# Nanobody recognition of a type 11 methyltransferase

The target is methyltransferase type 11 from Actinomycetes.

Target sequence: MNEGYVEGFAQAYDRFWHPYPNKSAKALLKLVRSAAPQARRVLDVGCGTGIVAEHFLQAGFGVTGIDRSPAMLALARARLGDGPALYEADAADFTMDEQFPVVVSTYDIPNHLDDLDRVAAYLGCVYRATAPGGLFAFDIATVEGLRGMNKVQIRDTEEAILLFRGALNEAAGLGFYRISGVVQAADGRYDRFETTMTNIVVPVDRVLSLMADTGWVDSYVASPDDLLTPLPEPPEDLPHLYLVGHKQA

Starting nanobody, numbered sequentially like the target: QVQLVESGGGLVQAGGSLRLSCAASGKTYGIMLMAWYRQAPGKQRELVAAILRDGKTIYADFVKGRFTISRGNAKNTVYLQMNSLSVEDTAVYYCATVEMLFPTQAIMYWGQGTQVTVSS

A model of the two together, with the target as the first chain:
């Protein structure tokens, strides 16, 4: 018996422009163990349902998570239990009572903000929450990734039949994306669903400039497959990238 | 879109019991969690109990052992059995559901609430 429609939906969705949450968490842990081997606490900004946070918790970290969605936090609490501290907060407008040696932020939070001023605010909020000598890792969907959504695609699996319909207005820097279809329920029947979301274009060079303006140092861009190896130039043809930055000791 | 209808609230003496019911209707295919929250006068809304799609249950520390959340035979009905009630349990009780839309996006729906009043 499957885990239900959530797994099927996540699998079909992730093929577009997001790594699987478990793959992201493993890559982040590998980065943190190499680049911040003494760290024992992590802040997860935009923690969602807590999949990445759970990996850090299972690896022995003290975990704190924030998300703007009470719905996502309800699911995260159910996944993580009562141990981790979870707060409802805006990723671009929050203050923590303590600083963290490691901050992670996944699922292209910058693309889900209203504009680049909000991206700058996000980088600032995280910077203030990062301990001296601390590490920040986050991802973005590139323009190429968003262009890949400017079409109609169908995913037809046993667990789900999904239509992906996207439109990118490059001049306005805005993308619209609709997913609709049917997902198999635990009893074998198929439930109908539909949803729409929006994204902003977040140019990699602009994000790197905002990181520098904020005070992040030794910042680099990496492939989702290897967060330890800086890319020599920001690749325009990758649909999804990670950025890593450091706060001076 | 999901609509939630609570019932079963009312006046009860301290030490007594009540059973709250919540029925969800509409497009319920995405519901991952159903929960009870409460809000006492002058206090913030707080989680009481939740039940996930797979049957796993969560309880707030303050209600542990006194309240039981359960699912009815219909998948979209949830109950809160409340025993050993005290004056501190007086509040409006809200049913809530969480629907998953994307791995990164969910919606929470709320009922209108049902009043529970515990007299000493």
């Amino acid at each position: 018996m499957n885990e239900g429609y959530v797994e099927g939906f996540a699998q079909a969705y992730d093929r577009f422009w997001h790594p699987y949450p478990n793959k992201s968490a493993k890559a982040l842990l590998k980065l943190v163990r190499s680049a911040a081997p003494q760290a024992r606490r992590v802040l997860d900004v935009g923690c969602g349902t807590g999949i990445v946070a759970e990996h850090f918790l299972q690896a022995g970290f003290g975990v704190t998570g924030i998300d703007r969605s009470p719905a996502m936090l309800a699911l995260a609490r159910a996944r993580l239990g009562d141990g981790p501290a979870l707060y409802e907060a805006d990723a671009a407008d929050f203050t923590m009572d303590e600083q963290f040696p490691v901050v992670v932020s996944t699922y292209d939070i910058p693309n889900h903000l209203d504009d680049l001023d909000r991206v700058a605010a996000y980088l600032g909020c995280v910077y203030r929450a990062t301990a001296p000598g601390g590490l920040f890792a986050f991802d973005i969907a590139t323009v190429e990734g968003l262009r890949g959504m400017n079409k109609v695609q169908i995913r037809d699996t046993e667990e789900a039949i999904l239509l992906f319909r996207g439109a990118l207005n490059e001049a306005a820097g805005l993308g619209f994306y609709r997913i609709s279809g049917v997902v198999q329920a635990a009893d074998g029947r198929y439930d109908r669903f539909e949803t729409t979301m929006t994204n902003i274009v977040v140019p990699v060079d602009r994000v790197l400039s905002l990181m520098a303006d904020t005070g992040w140092v030794d910042s680099y861009v990496a492939s989702p497959d290897d967060l330890l190896t800086p890319l020599p130039e920001p690749p325009e043809d990758l649909p999804h990238l990670y950025l890593v930055g450091h706060k001076q000791a | 879109q999901v609509q939630l209808v609570e019932s079963g609230g009312g006046l009860v003496q301290a030490g007594g019991s009540l059973r709250l019911s919540c029925a969800a209707s509409g497009k319920t295919y995405g519901i991952m969690l159903m929960a009870w929250y409460r809000q006492a006068p002058g206090k913030q809304r707080e989680l009481v109990a939740a039940i996930l799609r797979d049957g796993k249950t969560i309880y707030a520390d303050f209600v542990k052992g006194r309240f039981t959340i359960s699912r009815g035979n219909a998948k979209n009905t949830v109950y809160l059995q409340m025993n050993s009630l005290s004056v501190e349990d007086t509040a409006v009780y809200y049913c809530a559901t969480v629907e998953m839309l994307f791995p990164t996006q969910a919606i929470m729906y709320w009922g209108q609430g049902t009043q529970v009043t515990v007299s000493s």

None of these binders has been made or assayed; all structures and outcomes are computed predictions.

## CDR contacts with the target's helices

The first design has threonine in place of Arg53 in CDR2 and glutamine in place of Ile107 in CDR3. The arginine rests against target Tyr5, and the isoleucine grazes target Ala71. Predicted affinity turns out lower than that of the starting nanobody, which is retained. The variant cannot be placed reliably on the target, so its contacts offer no explanation.

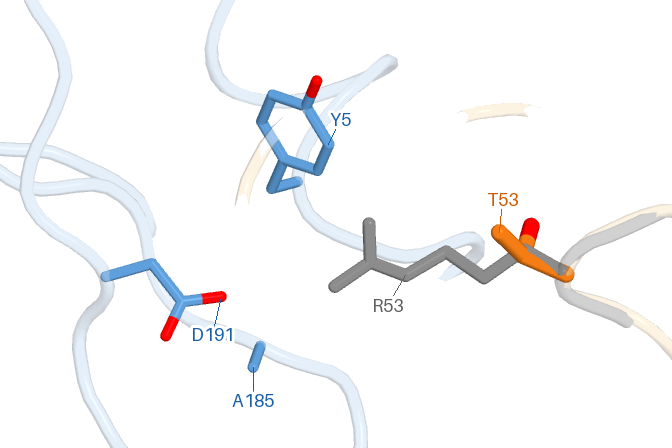
Threonine (orange) in place of binder Arg53 (gray), overlaid on the earlier pose, with target Tyr5, Ala185 and Asp191 in blue. Each close-up shows one of several predicted models, with close polar atoms joined by dashes; a bond that most other predictions lack is treated as absent in the text.

The next design has aspartate in place of Met32, a CDR1 residue that brushes target Leu75. This binder is predicted to be comparable to the starting one, and the edit is dropped. Asp32 hydrogen-bonds to target Gln11, while binder Met100 gains contact with target Ala10, Thr49 and Leu75. The cost of stripping water from a carboxylate may cancel these gains.

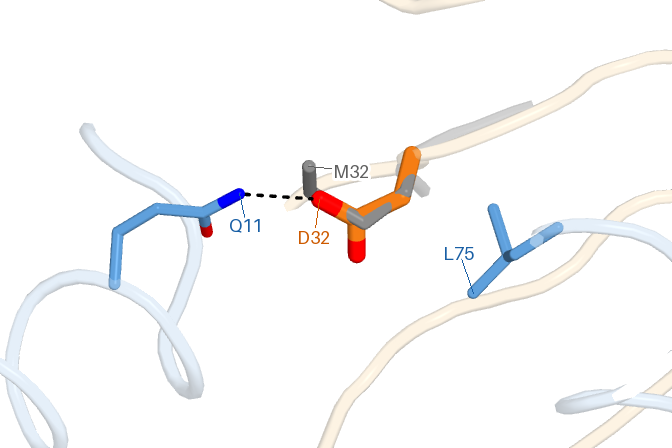
Aspartate in place of binder Met32, with the old binder overlaid on the new pose, near target Gln11 and Leu75.

Isoleucine in place of Glu99 alters a CDR3 position that has no lasting contact with the target. In the prediction, this variant looks like a better binder, and it becomes the best design so far. Ile99 makes no steady contact either, but binder Met32 now settles against target Leu75. The effect is probably indirect, perhaps through loop shape or the removal of a negative charge.

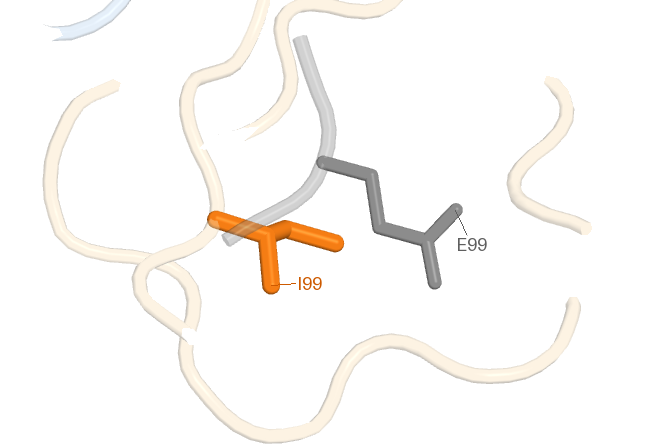
Isoleucine in place of binder Glu99, with no target residue near enough to show.

## The patch around target Phe193 and the CDR2 flank

Phenylalanine in place of Tyr29 in CDR1 comes together with leucine in place of Arg53. The tyrosine lies against target Tyr5, Val183 and Phe193, while the arginine now skims target Val6, Ala10 and Asp14. What the pair produces is weaker predicted binding, and neither edit is kept. Phe29 trades target Tyr5 for Phe9, Leu53 meets target Val6 and Ala10, and binder Gln105 loses its hydrogen bond to target Thr195. Removing a positive charge near target Asp14 may contribute, although this design alone cannot separate the edits.

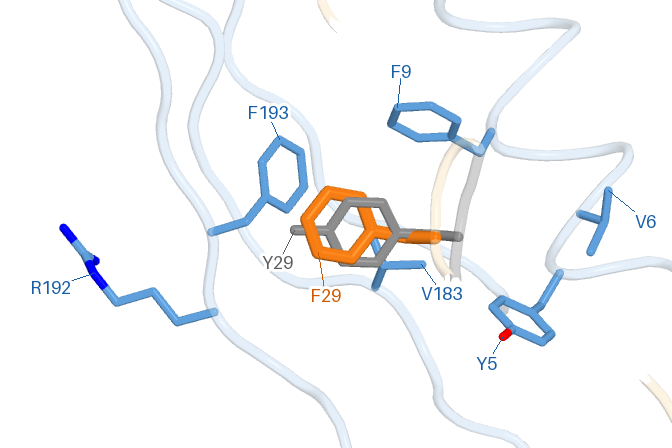
Phenylalanine in place of binder Tyr29, among target Tyr5, Phe9, Val183 and Phe193.

Leucine in place of Tyr29 removes the ring that meets target Tyr5, Val183 and Phe193. As a result, computed affinity is lost, and the tyrosine stays. Leu29 touches target Val6, Phe9, Glu159 and Val183, and binder Phe102 parts from target Thr196. In this setting, the new contacts seem not to make up for those lost with target Tyr5 and Phe193.

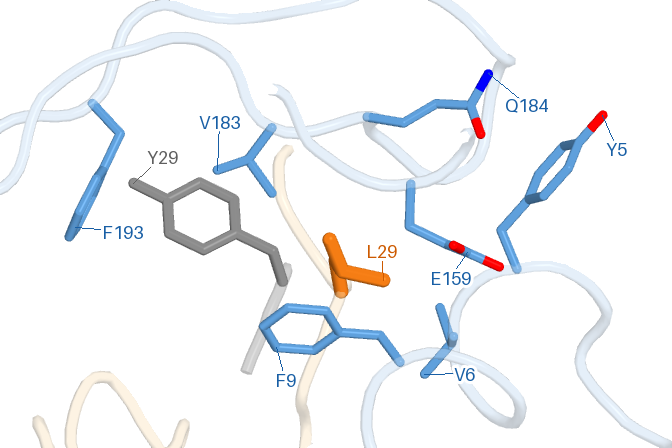
Leucine in place of binder Tyr29, among target Tyr5, Phe9, Glu159, Val183 and Phe193.

Another design combines leucine in place of Lys56 in CDR2 with serine in place of Leu101 in CDR3. The lysine lightly touches target Ala78 and Arg79, and Leu101 leans on target Phe193 and Thr195. Predicted affinity turns out far lower than for the best design so far, and both edits are discarded. No dependable bound structure emerges. Small, polar serine could leave the Phe193 patch uncovered, but losing the lysine may also matter.

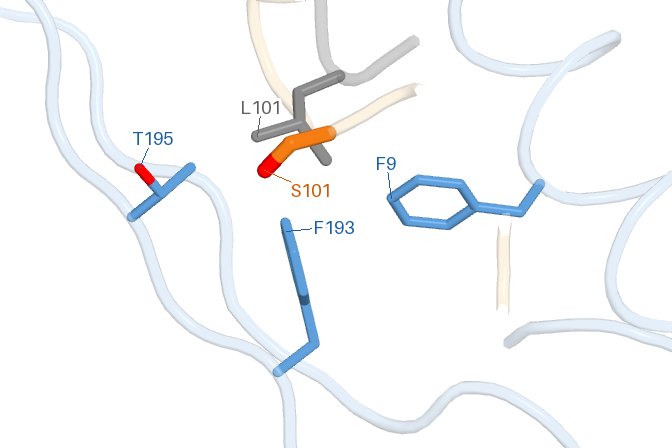
Serine in place of binder Leu101, near target Phe9, Phe193 and Thr195.

Phenylalanine in place of Tyr29, now on its own, takes only the hydroxyl from the side chain that meets target Tyr5, Val183 and Phe193. The modelled binder is about as strong as the best design so far, which stands. The ring keeps target Val183 and Phe193, suggesting that the hydroxyl and the Tyr5 contact are dispensable. This also points to Leu53 as the likely liability in the earlier pair.

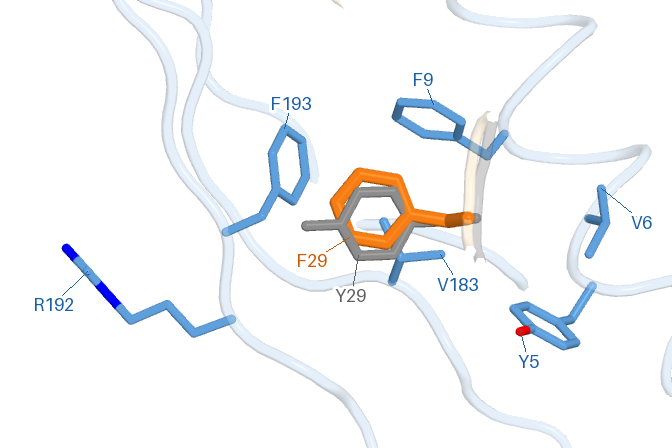
Phenylalanine in place of binder Tyr29, beside target Tyr5, Val183, Arg192 and Phe193.

## The helix bearing target Ala74 and Ala78

Phenylalanine in place of Leu33 enlarges a CDR1 side chain that sits against target Ala74 and Leu75. This variant looks like a worse binder in the prediction, so leucine remains. Its placement on the target is uncertain, but a rigid ring may be too bulky for such a close approach to the helix.

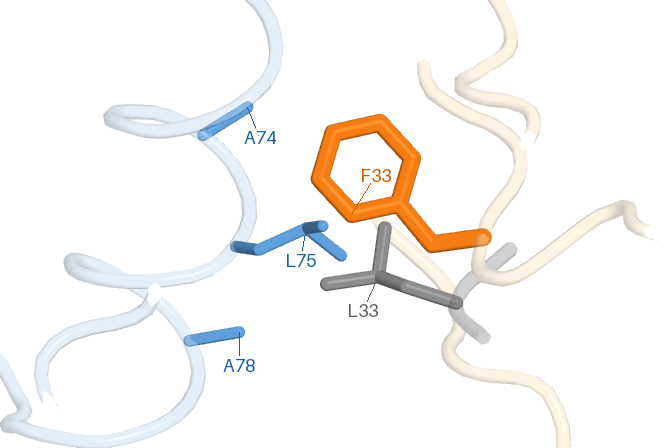
Phenylalanine in place of binder Leu33, beside target Ala74, Leu75 and Ala78.

Threonine in place of Ile58 puts a hydroxyl where CDR2 touches target Ala78. The edit produces tighter predicted binding and joins Ile99 in the best design so far. Thr58 keeps the contact with Ala78, hydrogen-bonds to its backbone and reaches target Gly81. Threonine probably suits the end of this helix, where backbone carbonyls lack their usual partners. Elsewhere, binder Asp61 gains a backbone hydrogen bond with target Asp82, and binder Met100 and Met108 reach target Thr49 and Ala74 respectively, while binder Thr104 leaves target Tyr107.

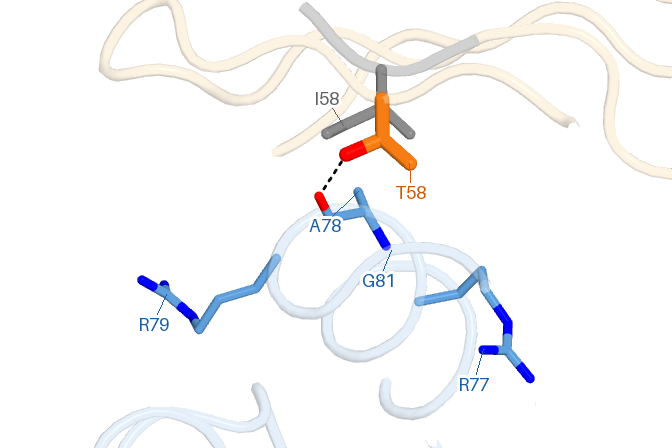
Threonine in place of binder Ile58, beside target Arg77, Ala78, Arg79 and Gly81.

## CDR3 and CDR1 at the target's strands

Leucine in place of Met32 is paired with histidine in place of Phe102. The methionine touches target Leu75, while the CDR3 phenylalanine spreads over target Tyr177, Ile179, Thr195, Thr196 and Met197. A great deal of predicted affinity is lost as a result, and the pair is dropped. Leu32 still meets target Leu75, but His102 touches only target Tyr13, Thr195 and Met197, and contacts shift in all the CDRs. A polar ring on this largely nonpolar surface is the likelier cause, though neither edit is tried alone.

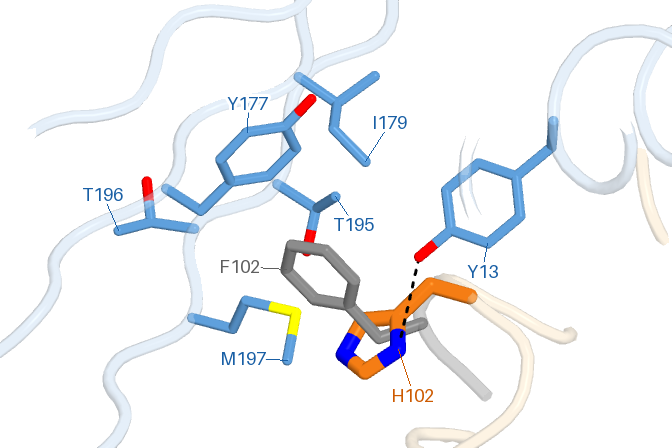
Histidine in place of binder Phe102, among target Tyr13, Tyr177, Ile179, Thr195 and Met197.

Leucine in place of Tyr29 next accompanies glutamate in place of Ile107. At this stage the tyrosine contacts target Phe9 and Phe193, and the isoleucine just reaches target Ala71. Predicted affinity turns out higher, and both edits enter the best design so far. Leu29 nestles among target Phe9, Glu159 and Val183, while Glu107 still only grazes target Ala71. Binder Gly26 gains a backbone-to-backbone hydrogen bond with target Ala186, and binder Met100 and Leu101 reach target Leu75 and Phe9 respectively. Because Leu29 alone fares worse in the earlier design, the gain may depend on Glu107, the Thr58 background or their combination with the leucine.

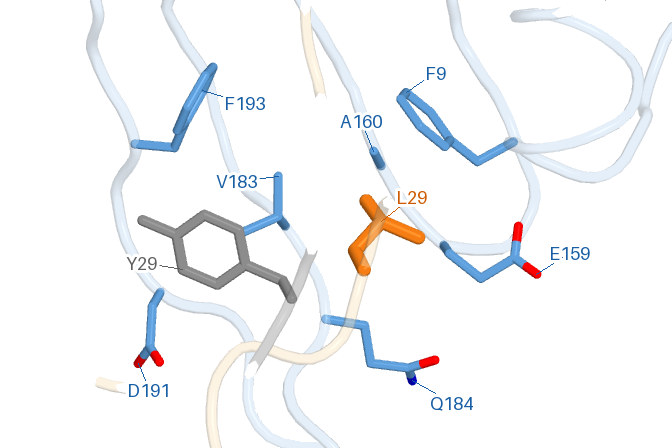
Leucine in place of binder Tyr29, among target Phe9, Glu159, Val183 and Phe193.

Methionine in place of Phe102 substitutes a flexible chain for the ring now lodged against target Trp17, Ile179 and Met197. As modelled, the variant looks like a worse binder than the best design so far, and the ring stays. Met102 keeps those partners and adds target Tyr177, Arg178, Thr195 and Thr196. However, binder Gly26 loses its hydrogen bond, and binder Leu29 leaves target Glu159. A wider reach apparently does not replace the fit of a rigid, nonpolar ring.

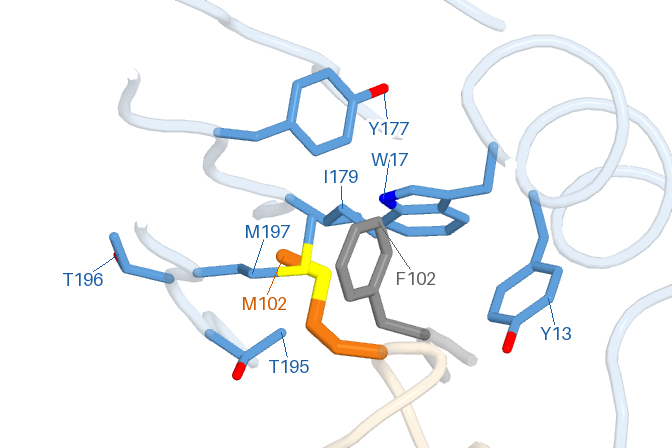
Methionine in place of binder Phe102, among target Trp17, Tyr177, Ile179, Thr195 and Met197.

## The helical faces at target Ala71 and Asp14

Arginine in place of Met108 adds charge where CDR3 covers target Ala71 and Ala74. What this produces is weaker computed binding, so methionine is retained. Arg108 meets the same alanines, which offer its charge no partner, a plausible cost. Binder Phe102 gains target Thr196, but the Gly26 hydrogen bond disappears, as do the contacts of binder Leu29 with target Glu159 and binder Thr104 with target Met197.

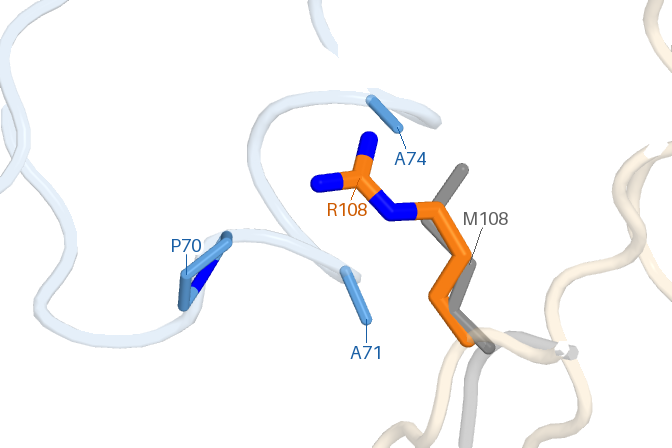
Arginine in place of binder Met108, beside target Pro70, Ala71 and Ala74.

Tryptophan in place of Arg53 changes a CDR2 residue that now touches target Ala10 and forms a salt bridge with target Asp14. As a result, predicted affinity falls steeply, and the edit is rejected. Trp53 lies against target Ala10, Gln11 and Asp14 but cannot pair with the aspartate's charge, a likely shortcoming it shares with leucine. The Gly26 hydrogen bond is also lost, and binder Leu52 and Phe102 part from target Arg79 and Trp17 respectively.

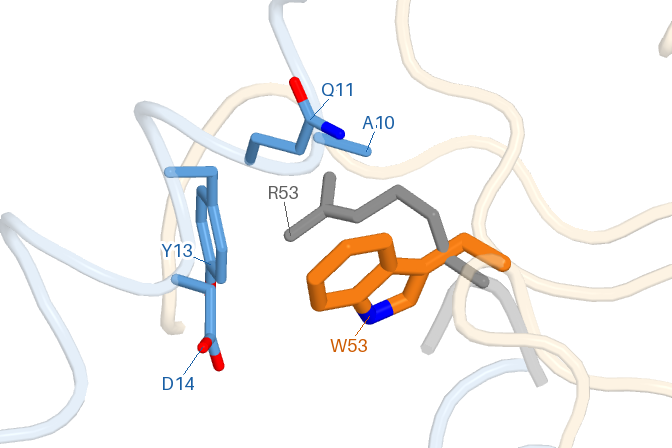
Tryptophan in place of binder Arg53, beside target Ala10, Gln11, Tyr13 and Asp14.

## The interface as a whole

The best design overall carries leucine in place of Tyr29, threonine in place of Ile58, isoleucine in place of Glu99 and glutamate in place of Ile107. It is predicted to bind far better than the starting nanobody, and its interface is modelled with confidence.

Final sequence: QVQLVESGGGLVQAGGSLRLSCAASGKTLGIMLMAWYRQAPGKQRELVAAILRDGKTTYADFVKGRFTISRGNAKNTVYLQMNSLSVEDTAVYYCATVIMLFPTQAEMYWGQGTQVTVSS

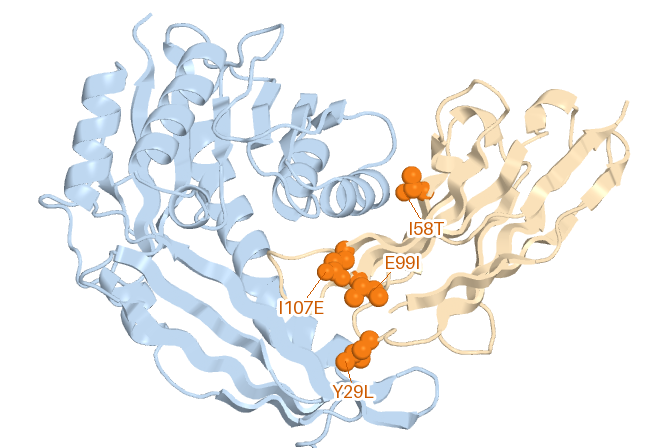
The final complex, with the target pale blue, the binder pale orange and the side chains that differ from the start as orange spheres.

The predictions favor a nonpolar interface bordered by well-placed polar groups. On the target's strands and neighboring helix, they favor a nonpolar aromatic ring at binder position 102, and probably leucine at 101. Against the target helix from Ala71 to Leu75, they favor binder Leu33 over a bulkier ring and Met108 over charged arginine. The preferred polar partners are binder Arg53, opposite target Asp14, and Thr58, at the backbone of target Ala78.

Binder position 29 accepts tyrosine or phenylalanine against target Val183, with leucine favored only in the company of Glu107 and Thr58. Isoleucine is preferred to glutamate at binder position 99 despite making no steady contact. The predictions argue against histidine or methionine at 102, uncharged replacements at 53 and, more tentatively, edits that separate binder Gly26 from target Ala186, even when new contacts appear elsewhere.